# Study Guide: Nanobody Edits Against a Bacterial YqgF/RNase H-like Domain Protein

The target is YqgF/RNase H-like domain-containing protein, from Bacteria.

Target sequence: MNTVPVVLAVDPGSDKIGWAVVGYDLRTYEQGIAFVSEFHRVVRRIIAERRPEVMVMGAGTAGALVLRVLADLQIDLPVRIGDEVGSTAEARRRYFADHPPTGLWRLVPLGLQIPPRPVDDYAAVIIGERYIRTNGLAMAGT

Starting nanobody, with residues numbered straight along the chain: QVQLQESGGGLVQAGGSLRLSCAASGSSISGYPTGWYRQAPGKQREFVAISIESLSSTAGSVKGRFTISRDNAKNTVYLQMNSLEPEDTAVYYCNVRIGRRFYWGQGTQVTVSA

The two are predicted to dock like this:
Amino acid sequence: MNTVPVVLAVDPGSDKIGWAVVGYDLRTYEQGIAFVSEFHRVVRRIIAERRPEVMVMGAGTAGALVLRVLADLQIDLPVRIGDEVGSTAEARRRYFADHPPTGLWRLVPLGLQIPPRPVDDYAAVIIGERYIRTNGLAMAGT
Amino acid sequence: QVQLQESGGGLVQAGGSLRLSCAASGSSISGYPTGWYRQAPGKQREFVAISIESLSSTAGSVKGRFTISRDNAKNTVYLQMNSLEPEDTAVYYCNVRIGRRFYWGQGTQVTVSA
Repeated sequence: MNTVPVVLAVDPGSDKIGWAVVGYDLRTYEQGIAFVSEFHRVVRRIIAERRPEVMVMGAGTAGALVLRVLADLQIDLPVRIGDEVGSTAEARRRYFADHPPTGLWRLVPLGLQIPPRPVDDYAAVIIGERYIRTNGLAMAGT
Repeated sequence: QVQLQESGGGLVQAGGSLRLSCAASGSSISGYPTGWYRQAPGKQREFVAISIESLSSTAGSVKGRFTISRDNAKNTVYLQMNSLEPEDTAVYYCNVRIGRRFYWGQGTQVTVSA
């Protein structure tokens, strides 16, 4: 059982959804990318296994698919909108921190490189961390 | 203790328009999911529209005809219904989810005549 509270962060995409379980200790416990059609299974599993305090989702227009999942399932999980400003650019930087360029690509500035896969899961991590930084300080009794 | 008060229902001819309002009291609805559902006679309650902040989604059966909106300063959610059809006849309910609790209005009747 996880003794640290966690959030389920969501970065909705047009056909794939990035998600992450981020703790109030700012650790990422799990992250992934799911097809929209399978996302309901991810949500149910995370609720059962991690018991997140809240779902924090991006406010982009692709979030309509997540809203529909919420309406259909009537899941017992509070939902809030998170800060996604610049999260795609930050997600790219985090991807390359974990996966540094190799060979001749080391000579190209990172700003000119594109990750070879979607980074929606990293964007979800960032959304979760921002939510916790804002609300974790409030929970700490300030 | 959140209370929801719906208004704007009534009788309208096919092709017409109505605007439903759902005024909330007791707590702000800003930042919480708010939605519209409907129940026709002899049928189960069905989803119509949902909104949180600027984000919204509508059921396929009403896509392009119905629009959910909100005015946080008035603590009110709206459903603009255009190109109404007899199949839209139902009691329309608004709801809001605050934390883990769902709050429902009493419903407003919409009747669309041919």

Every structure here is a computed model, and every verdict on binding is derived from such models, not from a laboratory measurement.

## Candidate 1

Q: In the starting design, the binder's Tyr32, in CDR1, lies against Arg80 on a strand of the target. The edit is Tyr32 to Ala. What happens to predicted binding?

A: It is predicted to impair binding, so the starting design remains the current lead. The model finds no reliable placement for the edited binder, so there are no new contacts to read. A likely reason is size: in this background, Ala is too small to replace the surface Tyr32 lays over Arg80.

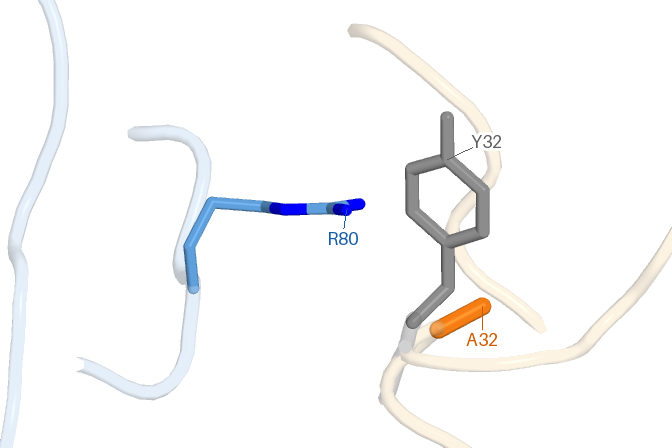
Tyr32 to Ala laid onto the earlier design's pose, with the old side chain gray, the new one orange and the target's Arg80 blue. Only one of the repeated predictions is pictured each time, with dashes for its possible hydrogen bonds; the description keeps to bonds found in a majority of the models.

## Candidate 2

Q: Ile52, in CDR2, nestles among the target's Leu67, Val79, Arg80 and Ile81. The edit is Ile52 to Asp. Does a charged residue serve here?

A: No gain appears: the edit is predicted to impair binding, and the current lead stays the starting design. Again the binder is not placed with confidence. Asp is charged and water-loving, which probably suits a largely greasy neighbourhood poorly, even with the target's Arg80 close by.

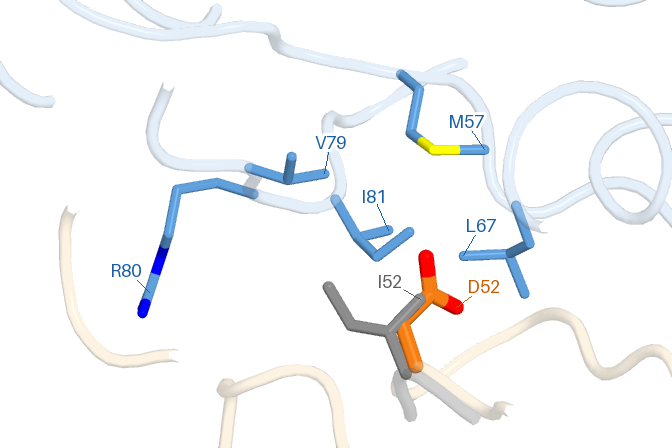
Ile52 to Asp laid onto the earlier design's pose, with the target's Met57, Leu67, Val79, Arg80 and Ile81 drawn.

## Candidate 3

Q: Two edits come together: Tyr32 to Ser in CDR1 and Ser56 to Thr in CDR2. Tyr32 covers the target's Arg80, while Ser56 only grazes Ala64 and Leu67 on a target helix. How does the pair fare?

A: Together they are predicted to impair binding, and the starting design is still the current lead. No dependable pose emerges. Ser, like Ala, lacks the bulk and aromatic ring of Tyr, which may matter in this background, but the pair cannot show how much each edit contributes.

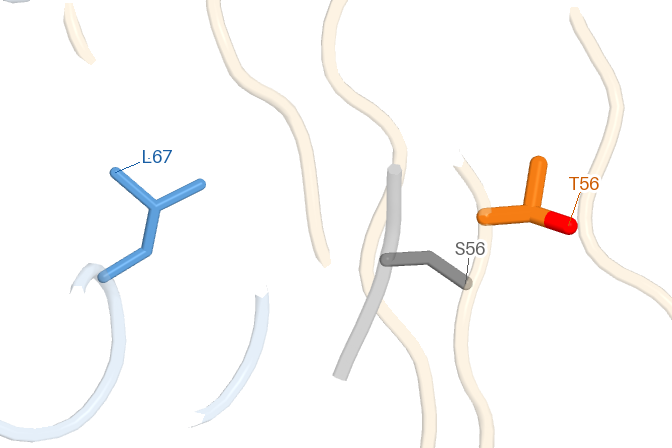
Ser56 to Thr, with the target's Leu67 drawn.

## Candidate 4

Q: Leu55, in CDR2, sits against the target's Ala59, Gly63 and Leu67, and its neighbour Ser56 lightly meets Ala64 and Leu67. The edits are Leu55 to Ser and Ser56 to Asn. What follows?

A: This pair, too, is predicted to impair binding; the current lead does not change. The modelled position is too uncertain to give new contacts. Losing Leu55's greasy side chain is a plausible cause, though the accompanying Asn56 leaves the blame unassigned.

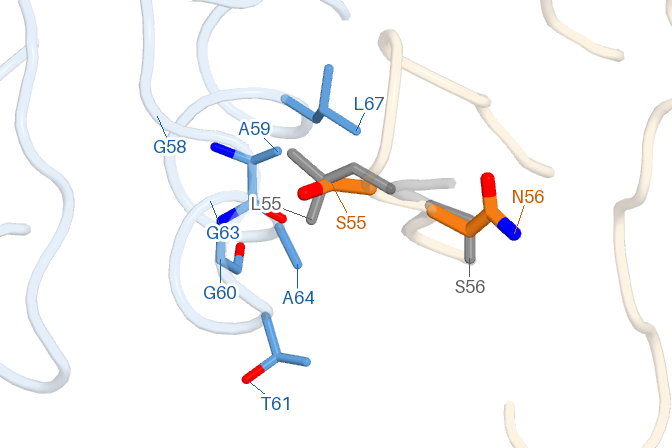
Leu55 to Ser and Ser56 to Asn laid onto the earlier design's pose, with the target's Gly58, Ala59, Gly60, Thr61, Gly63, Ala64 and Leu67 drawn.

## Candidate 5

Q: Pro33, in CDR1, rests on the target's Val79. The edit is Pro33 to Leu. Is one nonpolar residue as good as another?

A: Apparently not: the edit is predicted to improve binding by a large margin, and the Leu33 design becomes the current lead. Oddly, Leu33 makes only light contact with the target's Leu67 and Val79, so the contacts do not explain the size of the gain. Leu is at least a greasy side chain among greasy neighbours.

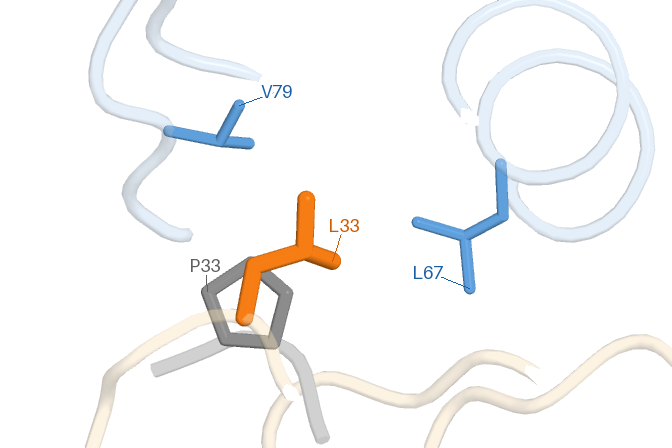
Pro33 to Leu, with the target's Leu67 and Val79 drawn.

## Candidate 6

Q: With Leu33 in place, Ile52 still sits among the target's Leu67, Val79, Arg80 and Ile81. The edit is Ile52 to Asn, polar but uncharged. Can the site accept it?

A: The edit is predicted to impair binding severely, and the Leu33 design stays the current lead. No trustworthy pose is found. Asn, like Asp, is polar where Ile offers a greasy surface, and that mismatch is the likely problem.

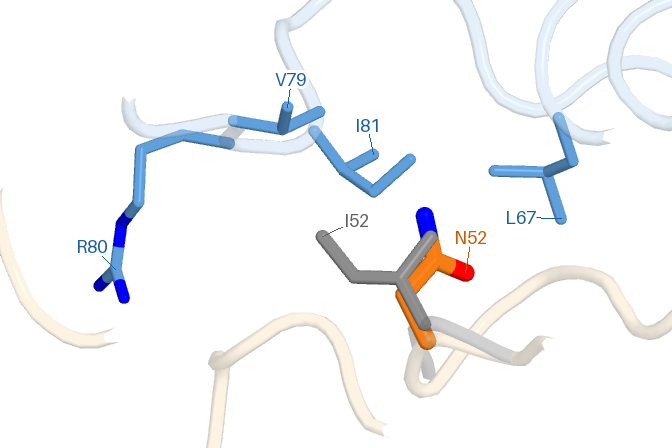
Ile52 to Asn laid onto the earlier design's pose, with the target's Leu67, Val79, Arg80 and Ile81 drawn.

## Candidate 7

Q: The edits are Ser57 to Lys in CDR2 and Arg101 to Tyr in CDR3. Ser57 brushes the target's Ala64, Leu67 and Arg68; Arg101 has no steady contact with the target. Does a longer residue 57 help?

A: The pair is predicted to impair binding, so the current lead holds. Lys57 does settle against the target's Ala64 and Arg68, while Tyr101 makes no steady contact. One possible reason is charge, since Lys57 and the target's Arg68 are both positive. The two edits were not tested apart.

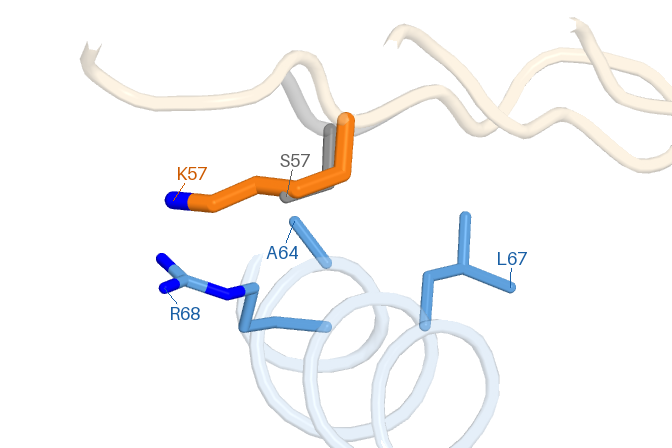
Ser57 to Lys, with the target's Ala64, Leu67 and Arg68 drawn.

## Candidate 8

Q: In the current lead, Arg100 of CDR3 uses its side chain to hydrogen-bond the backbone of the target's Pro52, and it also lies against Pro78. The edit is Arg100 to Asn. Is a shorter polar residue enough?

A: It is predicted to impair binding, and the lead is unchanged. Asn100 keeps only a faint touch on the target's Asp76. Elsewhere, the binder's Tyr32 gains a hydrogen bond to Arg80, but this does not rescue the design. Asn is shorter than Arg and lacks its positive charge, which probably costs it the old contacts.

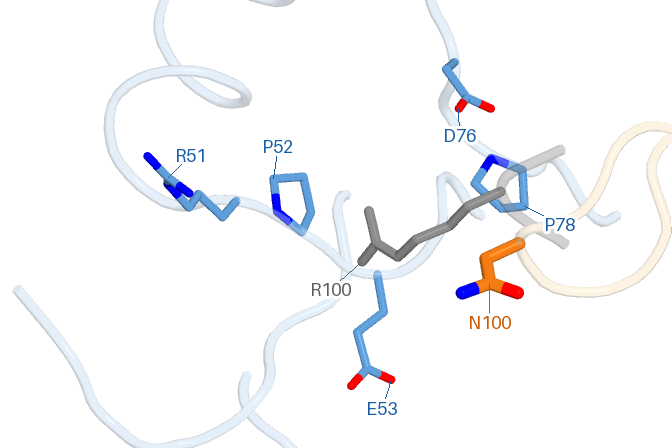
Arg100 to Asn, with the target's Arg51, Pro52, Glu53, Asp76 and Pro78 drawn.

## Candidate 9

Q: Arg100, with the same contacts to the target's Pro52 and Pro78, is now edited to Glu. What does reversing the charge do?

A: The edit is predicted to impair binding severely; the Leu33 design remains the current lead. The model cannot place this binder with confidence. The target has acidic residues nearby, Glu53 and Asp76, so a negative side chain is likely to be repelled.

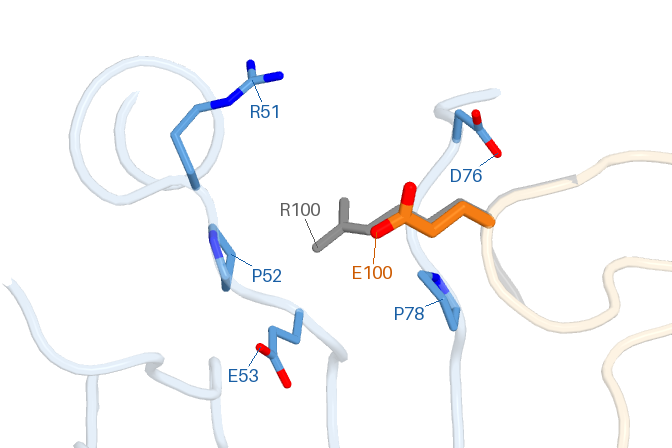
Arg100 to Glu, with the target's Arg51, Pro52, Glu53, Asp76 and Pro78 drawn.

## Candidate 10

Q: Two CDR3 edits arrive together: Arg97 to Leu and Phe102 to His. Arg97's side chain hydrogen-bonds the backbone of the target's Ile75 and Leu77, and Phe102 lies against Ile75. Is this trade worthwhile?

A: The pair is predicted to improve binding, and the design carrying both edits becomes the current lead. Leu97 now rests on the target's Asp76, and His102's side chain hydrogen-bonds the backbone of Ile75. That new bond may help offset those lost with Arg97, but the pair does not reveal which edit matters more.

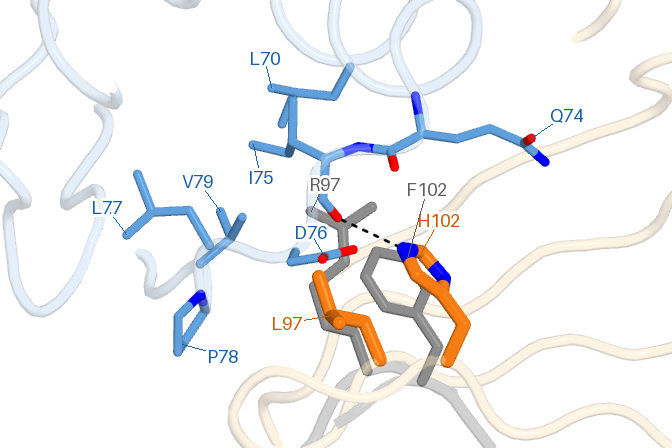
Arg97 to Leu and Phe102 to His, with the target's Leu70, Gln74, Ile75, Asp76, Leu77, Pro78 and Val79 drawn.

## Candidate 11

Q: Leu97 lies against the target's Asp76. The edit is Leu97 to Phe. Does a larger, aromatic side chain do more?

A: It touches more, yet it is predicted to impair binding, so Leu97 stays in the lead. Phe97 covers the target's Asp76, Leu77 and Pro78, and Arg100 gains a hydrogen bond to the backbone of Glu53. Meanwhile Ile50 loses its contact with Ala71, and His102 its bond to Ile75. Phe's bulk may be disturbing these neighbours.

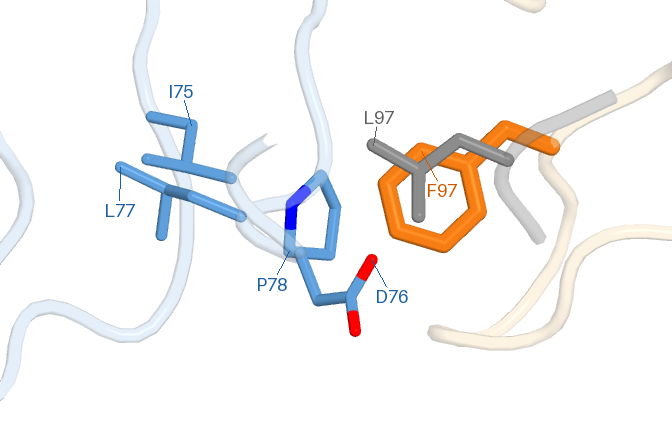
Leu97 to Phe, with the target's Ile75, Asp76, Leu77 and Pro78 drawn.

## Candidate 12

Q: The binder's Glu53, in CDR2, lies against the target's Ile81. The edit is Glu53 to Ile. Should greasy meet greasy?

A: The edit is predicted to impair binding, and the lead keeps Glu53. Ile53 rests on the same target residue, Ile81, so the contacts do not explain the loss.

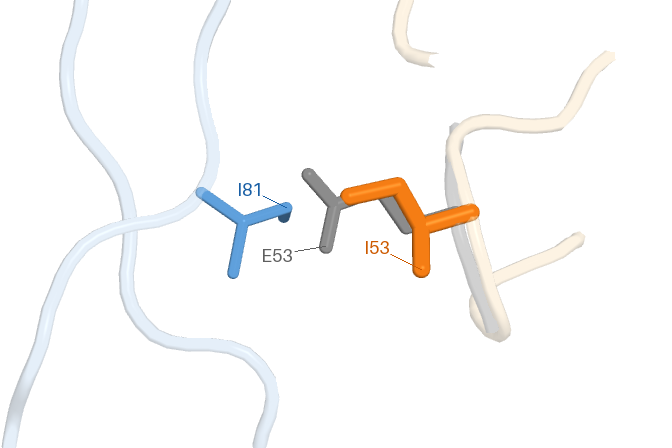
Glu53 to Ile, with the target's Ile81 drawn.

## Candidate 13

Q: The edits are Leu33 to Tyr in CDR1 and Ser56 to Leu in CDR2. Leu33 lightly meets the target's Leu67 and Val79; Ser56 lightly meets Ala64 and Leu67. Would two bulkier residues grip better?

A: Together they are predicted to impair binding severely, and the lead is kept. Tyr33 lies more fully on the target's Val79, and Leu56 grazes the same residues as Ser56 did, so the contacts do not account for the drop. Tyr's larger, more polar side chain may fit badly, but the edits are not separated.

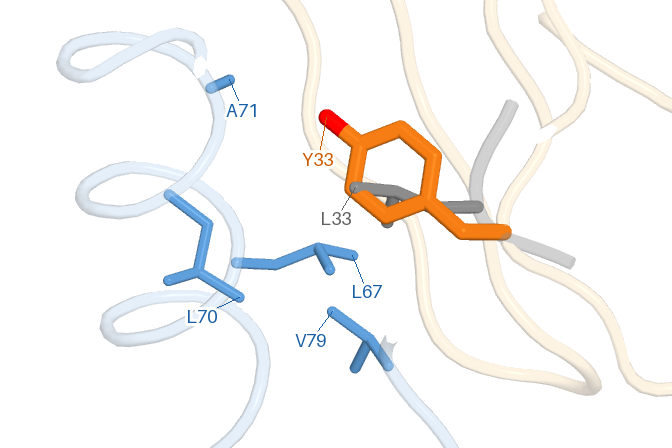
Leu33 to Tyr, with the target's Leu67, Leu70, Ala71 and Val79 drawn.

## Candidate 14

Q: Tyr32 still lies against the target's Arg80, but residues 33, 97 and 102 now differ from the starting design. The edit is Tyr32 to Ala. Is the answer the same as in the first candidate?

A: It is not: here the edit is predicted to improve binding, and the Ala32 design becomes the current lead. Ala32 hardly meets the target's Arg80, and Leu97 loses its contact with Asp76. In return, Leu33 reaches Leu70, Tyr37's side chain hydrogen-bonds the backbone of Ala71, and His102 lies on Gln74. The smaller residue may allow these gains in the new background.

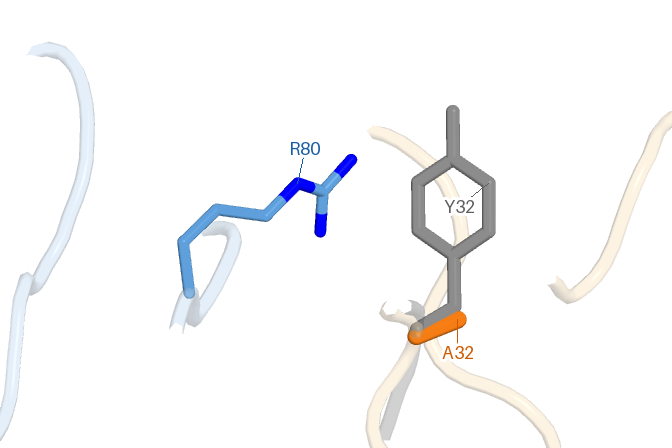
Tyr32 to Ala, with the target's Arg80 drawn.

## Candidate 15

Q: His102's side chain hydrogen-bonds the backbone of the target's Gln74 and Ile75 and also lies on Gln74. The edit is His102 to Lys. Can another polar residue take over?

A: The edit is predicted to impair binding severely, and His102 stays in the lead. Lys102 only skims the target's Gln74 and Ile75. Leu97 regains Asp76, but Leu33 loses Leu70, and Tyr37 loses its bonds to Ala71 and Gln74. Lys is flexible and lacks His's aromatic ring, which may make it a poor substitute.

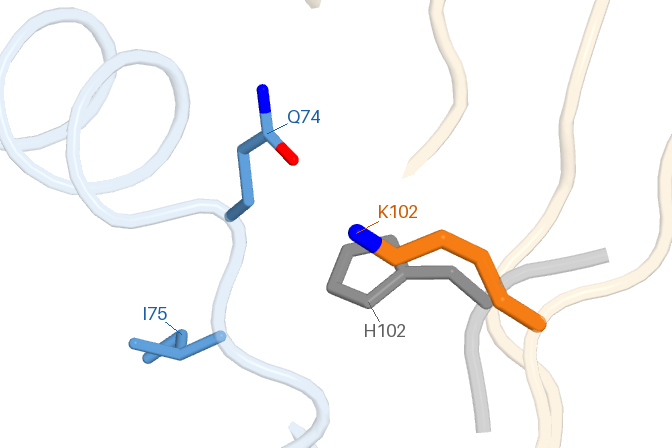
His102 to Lys, with the target's Gln74 and Ile75 drawn.

## Candidate 16

Q: The edits are Ser56 to Ala in CDR2 and Leu97 to Val in CDR3. Ser56 grazes the target's Ala64 and Leu67; Leu97 makes light contact with Ile75, Leu77, Pro78 and Val79. Is slightly smaller still sufficient?

A: The pair is predicted to impair binding, so the lead stands. Ala56 meets the same residues as before, whereas Val97 reaches only the target's Leu77. Tyr37 gains contact with Gln74 and His102 with Asp76, but Arg100 leaves Pro78. Val's shorter side chain is a plausible cause, though the edits came as a pair.

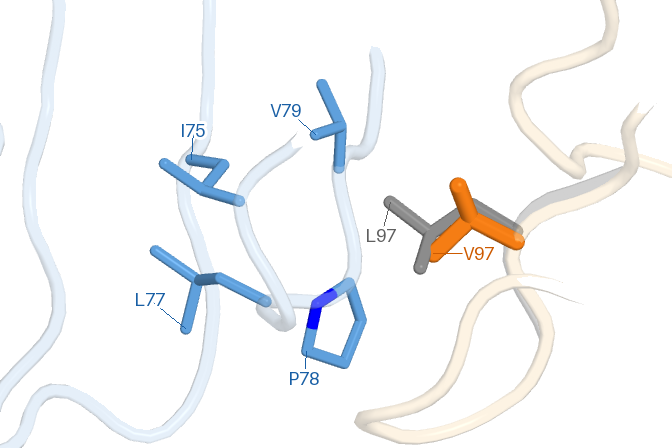
Leu97 to Val, with the target's Ile75, Leu77, Pro78 and Val79 drawn.

## Candidate 17

Q: Ser56 lightly meets the target's Ala64 and Leu67. The edit, now on its own, is Ser56 to Tyr. Does an aromatic ring add anything?

A: Predicted binding is about the same, and the lead is retained. Tyr56 makes the same faint contacts, while neighbouring Ser57 loses its hold on the target's Ala64. The extra size seems to find little new surface to use.

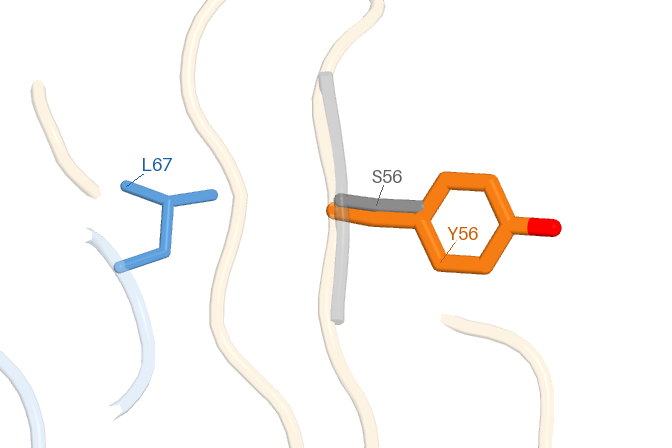
Ser56 to Tyr, with the target's Leu67 drawn.

## Candidate 18

Q: In the current lead, Leu33 lies against the target's Leu70. The edit is Leu33 to Gly. How much does that side chain matter?

A: A great deal, it seems: the edit is predicted to impair binding severely, and the lead is not replaced. Gly33 has no steady contact with the target. Leu55 gains Ile81, Ser57 gains Leu67 and His102 gains Ile75, but Ile52 loses both Arg80 and Ile81. Gly has no side chain to fill Leu33's place, the likeliest reason.

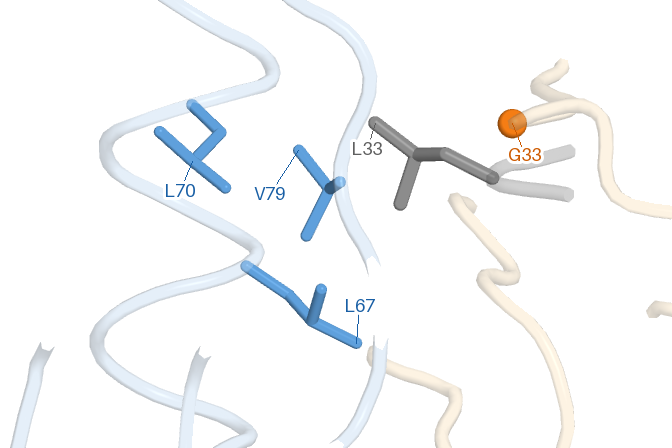
Leu33 to Gly, with the target's Leu67, Leu70 and Val79 drawn.

## The Overall Best

Candidate 14 is the overall best. It carries Ala32, Leu33, Leu97 and His102, and is predicted to bind far better than the starting design.

Final sequence: QVQLQESGGGLVQAGGSLRLSCAASGSSISGALTGWYRQAPGKQREFVAISIESLSSTAGSVKGRFTISRDNAKNTVYLQMNSLEPEDTAVYYCNVLIGRRHYWGQGTQVTVSA

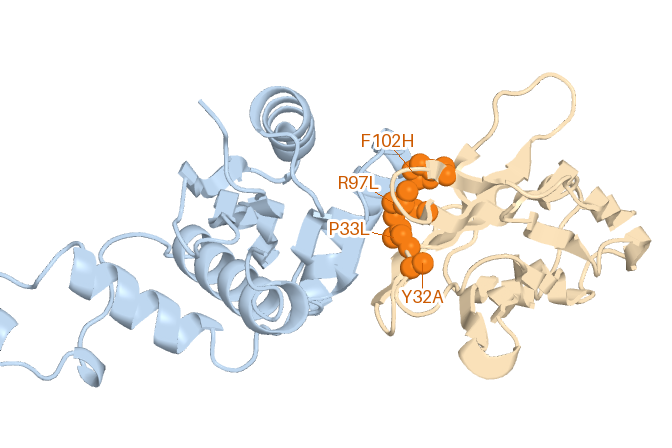
The whole final complex, with the target pale blue, the binder pale orange, and the side chains that differ from the start shown as orange spheres.

## What This Target Wants

The predictions favor a greasy CDR2 and CDR1 surface against the target's Leu67, Leu70, Val79 and Ile81. Position 52 calls for Ile, since Asp and Asn both fail there. Position 33 favors Leu: Pro is weaker and Gly much weaker, while Tyr did badly only alongside another edit. Leu55 probably belongs to this surface too, though its one test was also paired.

In CDR3, position 100 favors a long, positive Arg; avoid Asn and, above all, acidic Glu. Position 102 favors His, whose side chain bonds the backbone of the target's Gln74 and Ile75, and Lys is a poor replacement. Position 97 seems to suit Leu. Phe is worse despite touching more, and Val's poor result came in a pair.

Position 53 favors Glu over Ile, for reasons the contacts do not show. Position 56 gains nothing from Tyr. Position 32 depends on its surroundings: Ala is predicted to hurt the starting design but help the later one. An edit that fails in one background can therefore merit another test after its neighbours change.